The target was a divalent cation tolerance protein from Hyphomicrobiales. Its site for the binder consisted of strands and neighboring loops, where aromatic side chains lay among several acidic ones.

Target sequence: MNDEEAQKRSADGPQETGQLVLLYIPCPGMETAKELAAAAVSERLAACANILPTMVSVYRWQGAIEDEEETVLILKTPPEREADLRRLIEARHPYDVPAILTLAAVRVNTPYLEWAQAETA

The starting design was a helical minibinder of 89 residues: SNYDSPEFRRRFREALREAIRALREAVERGDEARFLAIFSEEMNRLREEFGREGFRKGMRGYLQRLRSAEMRGNIERMYELLEELAEKL

Computed backbone of the complex, before any changes:
Amino acid sequence: MNDEEAQKRSADGPQETGQLVLLYIPCPGMETAKELAAAAVSERLAACANILPTMVSVYRWQGAIEDEEETVLILKTPPEREADLRRLIEARHPYDVPAILTLAAVRVNTPYLEWAQAETA
Amino acid sequence: SNYDSPEFRRRFREALREAIRALREAVERGDEARFLAIFSEEMNRLREEFGREGFRKGMRGYLQRLRSAEMRGNIERMYELLEELAEKL
Repeated sequence: MNDEEAQKRSADGPQETGQLVLLYIPCPGMETAKELAAAAVSERLAACANILPTMVSVYRWQGAIEDEEETVLILKTPPEREADLRRLIEARHPYDVPAILTLAAVRVNTPYLEWAQAETA
Repeated sequence: SNYDSPEFRRRFREALREAIRALREAVERGDEARFLAIFSEEMNRLREEFGREGFRKGMRGYLQRLRSAEMRGNIERMYELLEELAEKL
């Protein structure tokens, strides 16, 4: 890629906000996270998944402060796939009420966004 | 405190099975209010018997699943999860 092409891709303004979203999804463990990730990617509803193997949830429940280790699944997808992706996760997630938080990327570097759009076409 | 020991697992399994027995009639009848009341009492009993850390370790990662099921009033799922844990221990 020459300098002119690189500069043009870096300066393309129409991809500024919300062109890629992340779904943040705590899971009971790595097996669940991998199963959901594989389904989402194979169905082209997510471009990729990142799995953070250990996080600690802290919350009040049954009159006590509890903590528990969980796995975090992060799915990256264009916003037009978000609704179908959320539906897939809700249908297959083992929690009765899973936390599924959609976060908008304020900006995404153009080559990565183009790749993600291609993988979810 | 050795929360992986066979003695700890046996003690926790036995206490958990007492809770399961206490809950059985309510789940069989679909009596959500009674199930949740007994469940709260039994979880408190387990916390008192094993302490905070022993309770957390004995529950072996089932707390979020149980809380999630409770959010839906899904007492059948809560009961199933306790049985699954007892078998795992």

All structures and binding effects described here were computed, and none was measured.

The binder's fourth helix ran across target strand residues Y59, W61 and E68 and reached the target loop containing Y95, D96 and V97. Its second helix met target W61, Q62, A64 and E66, and its third reached target D67. Each candidate was made from the best design so far, called the template, and compared with it.

The first candidate combined R67H, S68N and E70R in the fourth helix. Binder R67 had rested against target Y59 and W61, while binder S68 had touched target Y95 and hydrogen-bonded to the backbone of D96 and V97. Binder E70 had hydrogen-bonded to target W61 and Q62. Predicted binding was greatly reduced, and the binder could no longer be placed reliably. The loss could not be assigned to any one edit, and the starting design remained the template.

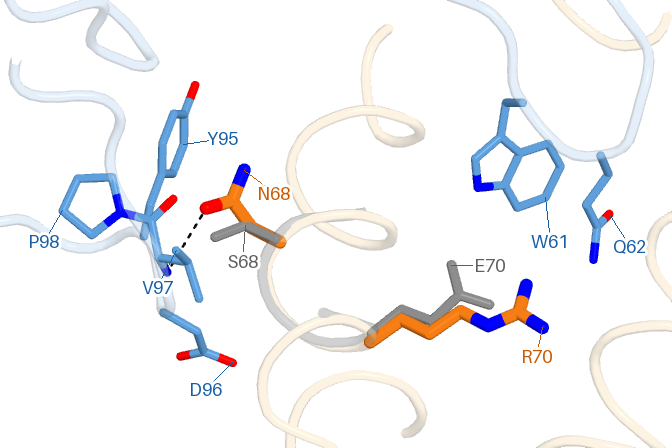
Binder edits S68N and E70R are shown near target W61, Q62 and Y95 to P98, with old side chains gray, new ones orange and target residues blue. Throughout, dashed lines are the polar contacts of just the one model drawn; some don't hold up in repeat predictions, and the text doesn't count them.

The edit R52H changed a third-helix arginine that had no lasting contact with the target. Predicted binding was improved. The histidine lay against target E66 and formed a hydrogen bond with it, although binder L63 lost its contact with that glutamate and binder E70 no longer leaned on target W61. A compact ring probably presented a hydrogen-bonding group to the carboxylate more steadily than the long, flexible arginine had. R52H was carried forward.

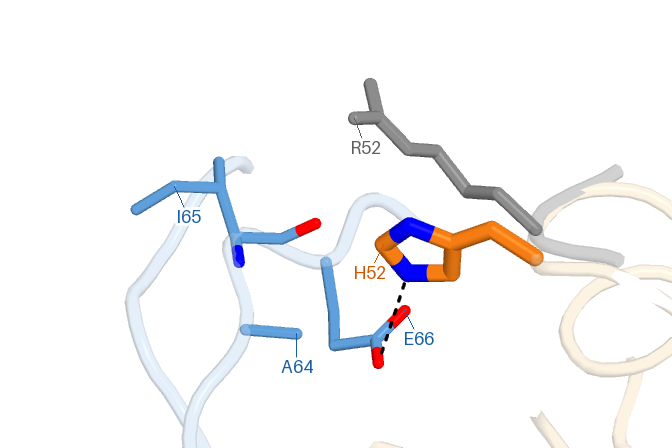
Binder edit R52H is shown beside target A64, I65 and E66.

Next came H52S, S68R and N74D together. Binder H52 had bonded to target E66, binder S68 to the backbone of target D96 and V97, and binder loop residue N74 to target D96. The predicted effect was strongly negative, and the edits were dropped. No dependable bound arrangement emerged. Arginine may have crowded the target loop, and aspartate may have been repelled by target D96, but this candidate could not separate those ideas from the loss of the histidine.

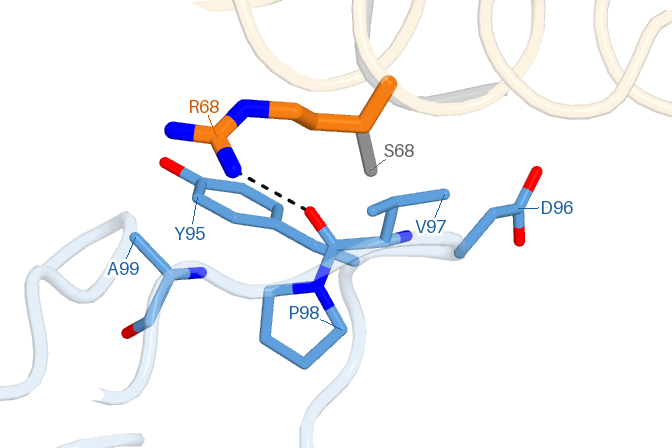
Binder edit S68R is shown with target residues Y95 to A99.

R67Q replaced the fourth-helix arginine that lay against target Y59 and W61. Predicted binding was reduced, so the arginine stayed. Glutamine touched the same rings, and binder E70 settled back against target W61, so the contacts alone did not explain the decline. One possibility was that a neutral amide gave up the attraction between a positive charge and an aromatic face.

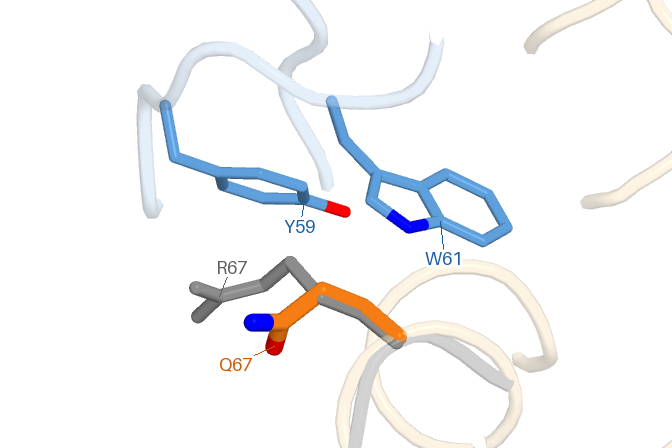
Binder edit R67Q is shown next to target Y59 and W61.

R67Y put an aromatic ring in place of the same arginine beside target Y59 and W61. The predicted effect was negative, and the template was kept. Tyrosine also reached both rings, and binder E70 again leaned on target W61, but binder R47 lost its hydrogen bond to the backbone of target Q62. With both an amide and a ring falling short, arginine's charge or reach seemed useful on this aromatic, acidic surface.

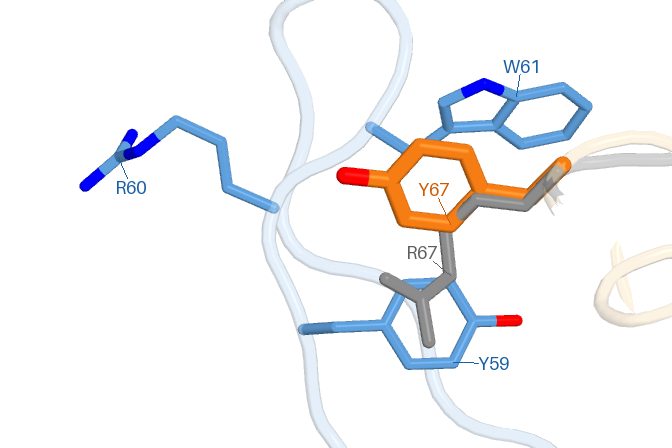
Binder edit R67Y is shown with target Y59, R60 and W61.

G61K added a side chain to a binder loop glycine that had made a backbone hydrogen bond with target E68. Predicted binding was essentially unchanged, and the edit was not adopted. Lysine rested against target E68 without that bond and formed no salt bridge, while binder L63 regained contact with target E66. The gains and the loss may have canceled, and simply placing a positive charge near an acid brought no evident benefit.

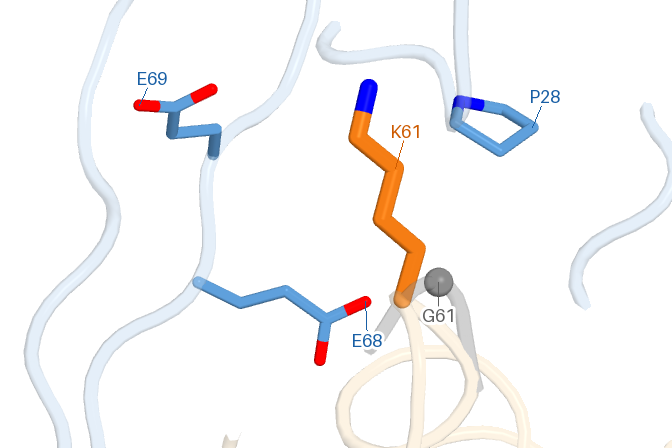
Binder edit G61K is shown near target P28, E68 and E69.

Another candidate joined F39Q in the second helix with Y62H and E70Q in the fourth. Binder F39 had touched target W61 and Q62, binder E70 had hydrogen-bonded to that pair, and binder Y62 had made a backbone hydrogen bond with target E68. This left predicted binding about unchanged, and the template stood. The new residues at binder positions 62 and 70 preserved those bonds. Binder Q39 touched only target W61, and binder S40 lost its bond to target Q62, but binder M43 and L63 gained contacts with target W61 and E66, respectively. The bonds from position 70 apparently did not require a negative charge.

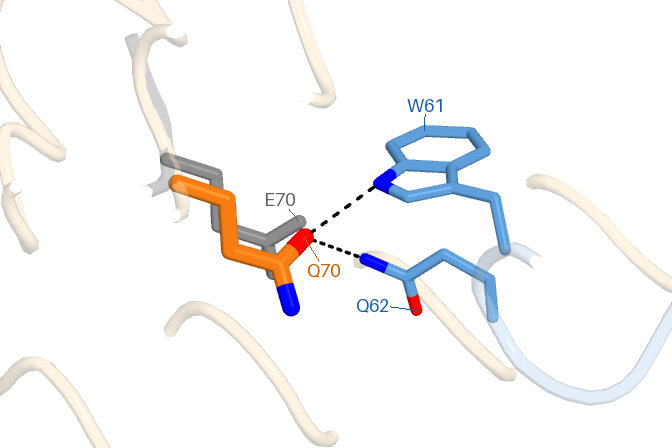
Binder edit E70Q is shown beside target W61 and Q62.

R56F, S68N and R72N were then tried together. In the third helix, binder R56 had formed salt bridges with target E66 and D67 and a hydrogen bond to the backbone of target I65. Binder S68 and R72 had both bonded to the backbone of the target loop around D96. Predicted binding was sharply reduced, with no trustworthy placement of the binder, and the candidate was set aside. Removing two arginines from an acidic site was a plausible cause, although the serine replacement could also have contributed.

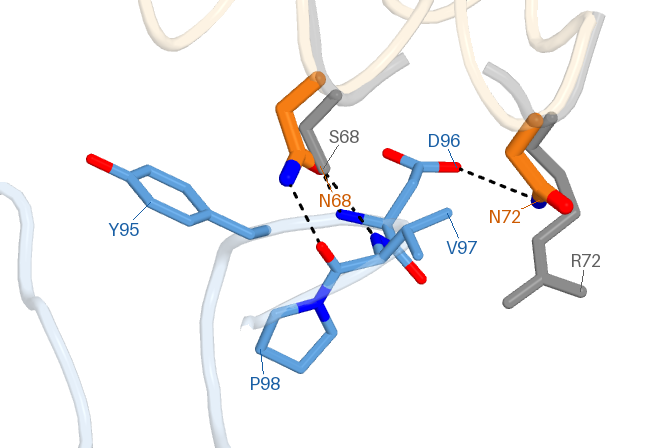
Binder edits S68N and R72N are shown with target Y95 to P98.

Q64R altered a fourth-helix glutamine that had touched target Y59 and Y95, hydrogen-bonded to target E70 and made a backbone bond with target E68. The edit had a negative predicted effect and was not retained. Arginine kept those neighbors and formed a salt bridge with target E70. Elsewhere some packing was gained, but binder H52 and R56 lost their hydrogen bonds to target E66 and I65, respectively. Accommodating the longer side chain may have shifted the binder enough to outweigh the new charge pair.

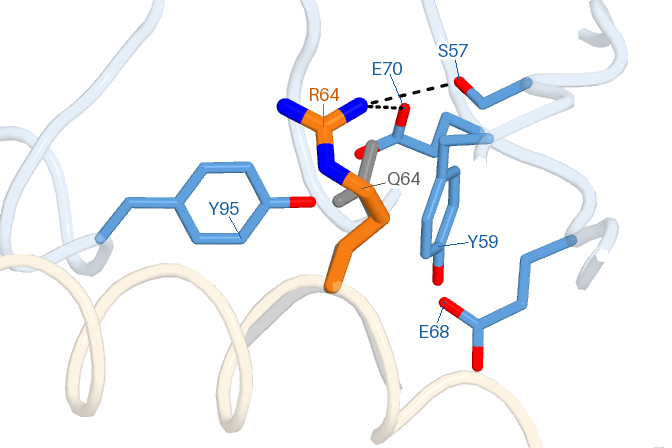
Binder edit Q64R is shown among target S57, Y59, E68, E70 and Y95.

L66F enlarged a fourth-helix leucine that sat against target W61. Predicted binding was effectively unchanged, and the template kept its leucine. Phenylalanine met the same tryptophan, and binder M43 and L63 picked up contacts with target W61 and E66, respectively, while binder G61 lost its backbone bond to target E68. Extra bulk at this position seemed to offer little.

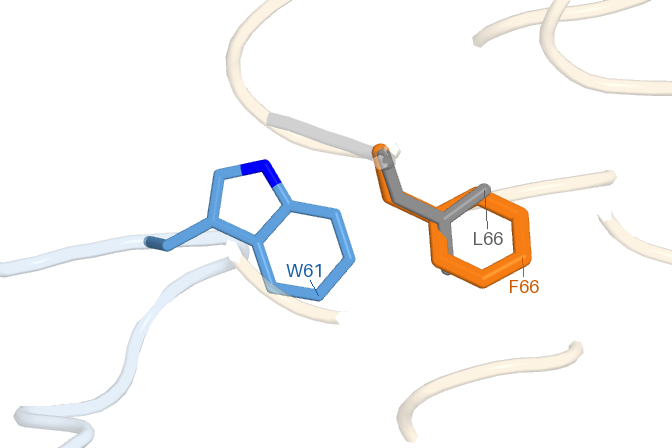
Binder edit L66F is shown against target W61.

L63I changed the shape of a leucine near the start of the fourth helix, which had touched target W61 and E68 and made a backbone hydrogen bond with the latter. The predicted effect was positive. Isoleucine kept these contacts and also reached target Y59 and E66. Binder M43 closed in on target W61 and Q62, and binder F55 on target W61, although binder G61 and Q64 lost their bonds to target E68 and E70, respectively. Isoleucine branches closer to the backbone than leucine, which probably allowed a snugger fit around the tryptophan. L63I joined R52H in the template.

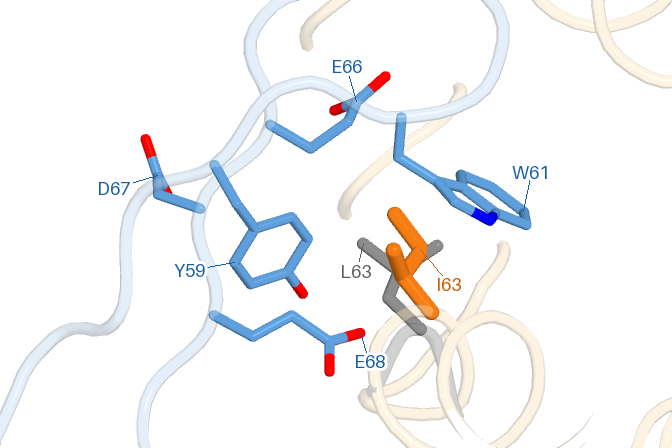
Binder edit L63I is shown with target Y59, W61 and E66 to E68.

The following candidate carried R60K, Y62N and L66A. Binder loop residue R60 had made no persistent target contact, binder Y62 had made a backbone bond with target E68, and binder L66 had touched target W61. Together the edits improved predicted binding, and all three were carried forward. Lysine still had no steady partner, asparagine kept the backbone bond, and alanine still reached the tryptophan. Binder Q64 gained contact with target Y59, whereas binder R47 stopped leaning on target Q62 and binder H52 and R56 lost hydrogen bonds to target E66 and I65. These contacts did not readily explain the gain. Smaller side chains may have let the helix settle more comfortably, but no single edit could be credited.

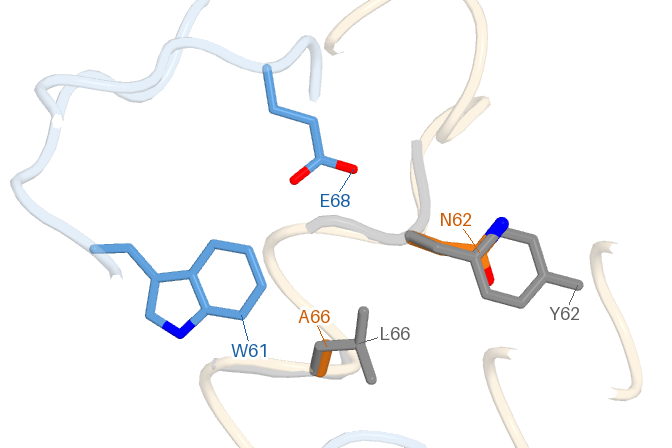
Binder edits Y62N and L66A are shown near target W61 and E68.

N44L replaced a second-helix asparagine that only grazed target Q62. Predicted binding was greatly reduced, and the edit was discarded. No reliable complex was obtained, which so marginal a contact could hardly explain. Leucine may have been poorly suited to a polar position at the rim of the interface.

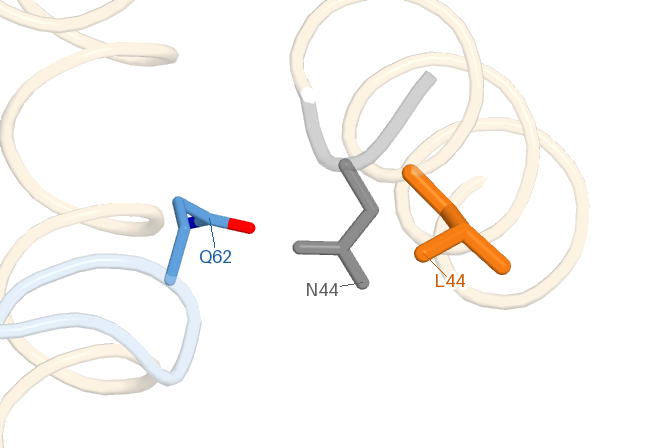
Binder edit N44L is shown near target Q62, with the variant laid onto the template's pose.

I63P put proline in place of the isoleucine that touched target Y59, W61 and E66 and made a backbone bond with target E68. The predicted effect was strongly negative, so isoleucine remained. Proline touched target W61 and E68, but the backbone bonds from binder positions 62 and 63 both disappeared, as did the contact between binder M43 and target W61. Proline has no backbone amide hydrogen to donate and restricts the chain's shape, which likely disrupted the way this end of the helix held the glutamate.

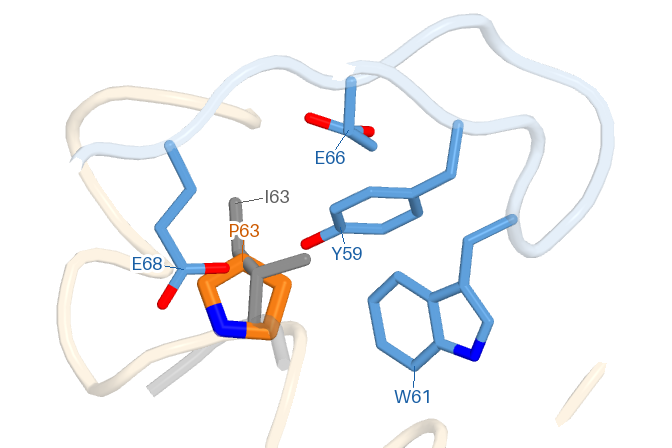
Binder edit I63P is shown among target Y59, W61, E66 and E68.

S68R was then tried alone, replacing the serine that touched target Y95 and bonded to the backbone of target D96 and V97. It reduced predicted binding by a large margin and was rejected. Arginine kept the contact with target Y95 and the bond to V97 but lost the bond to D96. Despite added contacts from binder I63 and Q64, binder S40, M43 and R47 all lost interactions around target W61 and Q62. A small hydroxyl probably fitted the loop in a way that a long side chain could not. The earlier combinations containing S68N or S68R were consistent with this reading.

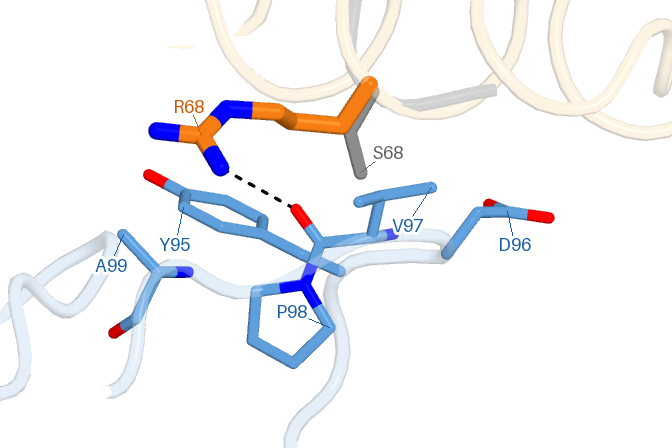
Binder edit S68R is shown alongside target Y95, D96, V97, P98 and A99.

A further candidate combined N62S, R65W and N74Y. Binder N62 had made a backbone bond with target E68, binder R65 in the fourth helix had lain against target P28 and Y95, and binder N74 had hydrogen-bonded to target D96. Predicted binding was much reduced, and the template was retained. The binder took up a different position, in which the serine and tyrosine had no stable target contacts and the tryptophan merely brushed target W61 and E66. The bulky rings may have been incompatible with the earlier fit, though their effects were not isolated.

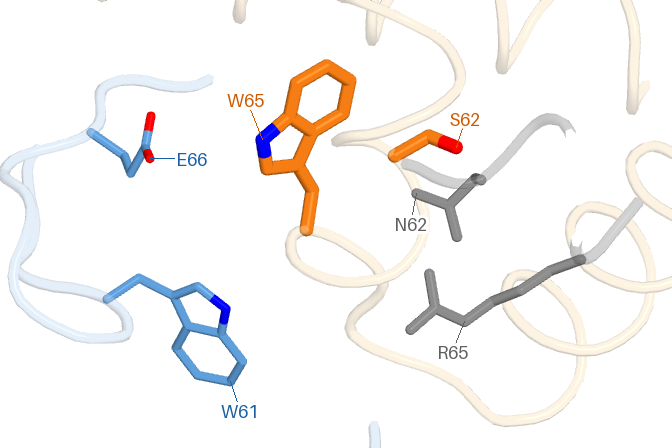
Binder edits R65W and N62S are shown near target W61 and E66, with the old binder laid onto the new pose.

The best design overall carried R52H, R60K, Y62N, L63I and L66A. Its predicted binding was greatly improved over the start, and its interface was modeled with confidence.

Final sequence: SNYDSPEFRRRFREALREAIRALREAVERGDEARFLAIFSEEMNRLREEFGHEGFRKGMKGNIQRARSAEMRGNIERMYELLEELAEKL

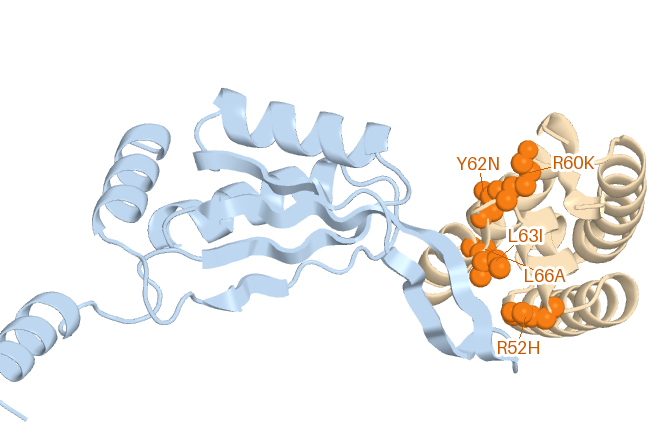
The whole final complex is shown with the target pale blue, the binder pale orange and the side chains that differ from the start as orange spheres.

Taken together, the predictions favored a binder that surrounded target W61 with nonpolar side chains, here F39, M43, F55, I63 and A66, and held target E68 through backbone bonds from positions 62 and 63. They preferred isoleucine at binder position 63, histidine at 52 beside target E66, glutamine over arginine at 64, and arginine at 67 against target Y59 and W61. Binder position 66 needed no large side chain, and either glutamate or glutamine at 70 supplied hydrogen bonds to target W61 and Q62. At the target loop around D96, the favored design kept a small serine at binder position 68, supported by R72 and N74, while binder R47 and R56 paired with target E66 and D67. The predictions argued against proline at binder position 63, a long side chain at 68 and leucine at 44. Less directly, they disfavored combinations that removed arginines from the acidic surface or placed bulky rings at binder positions 65 and 74.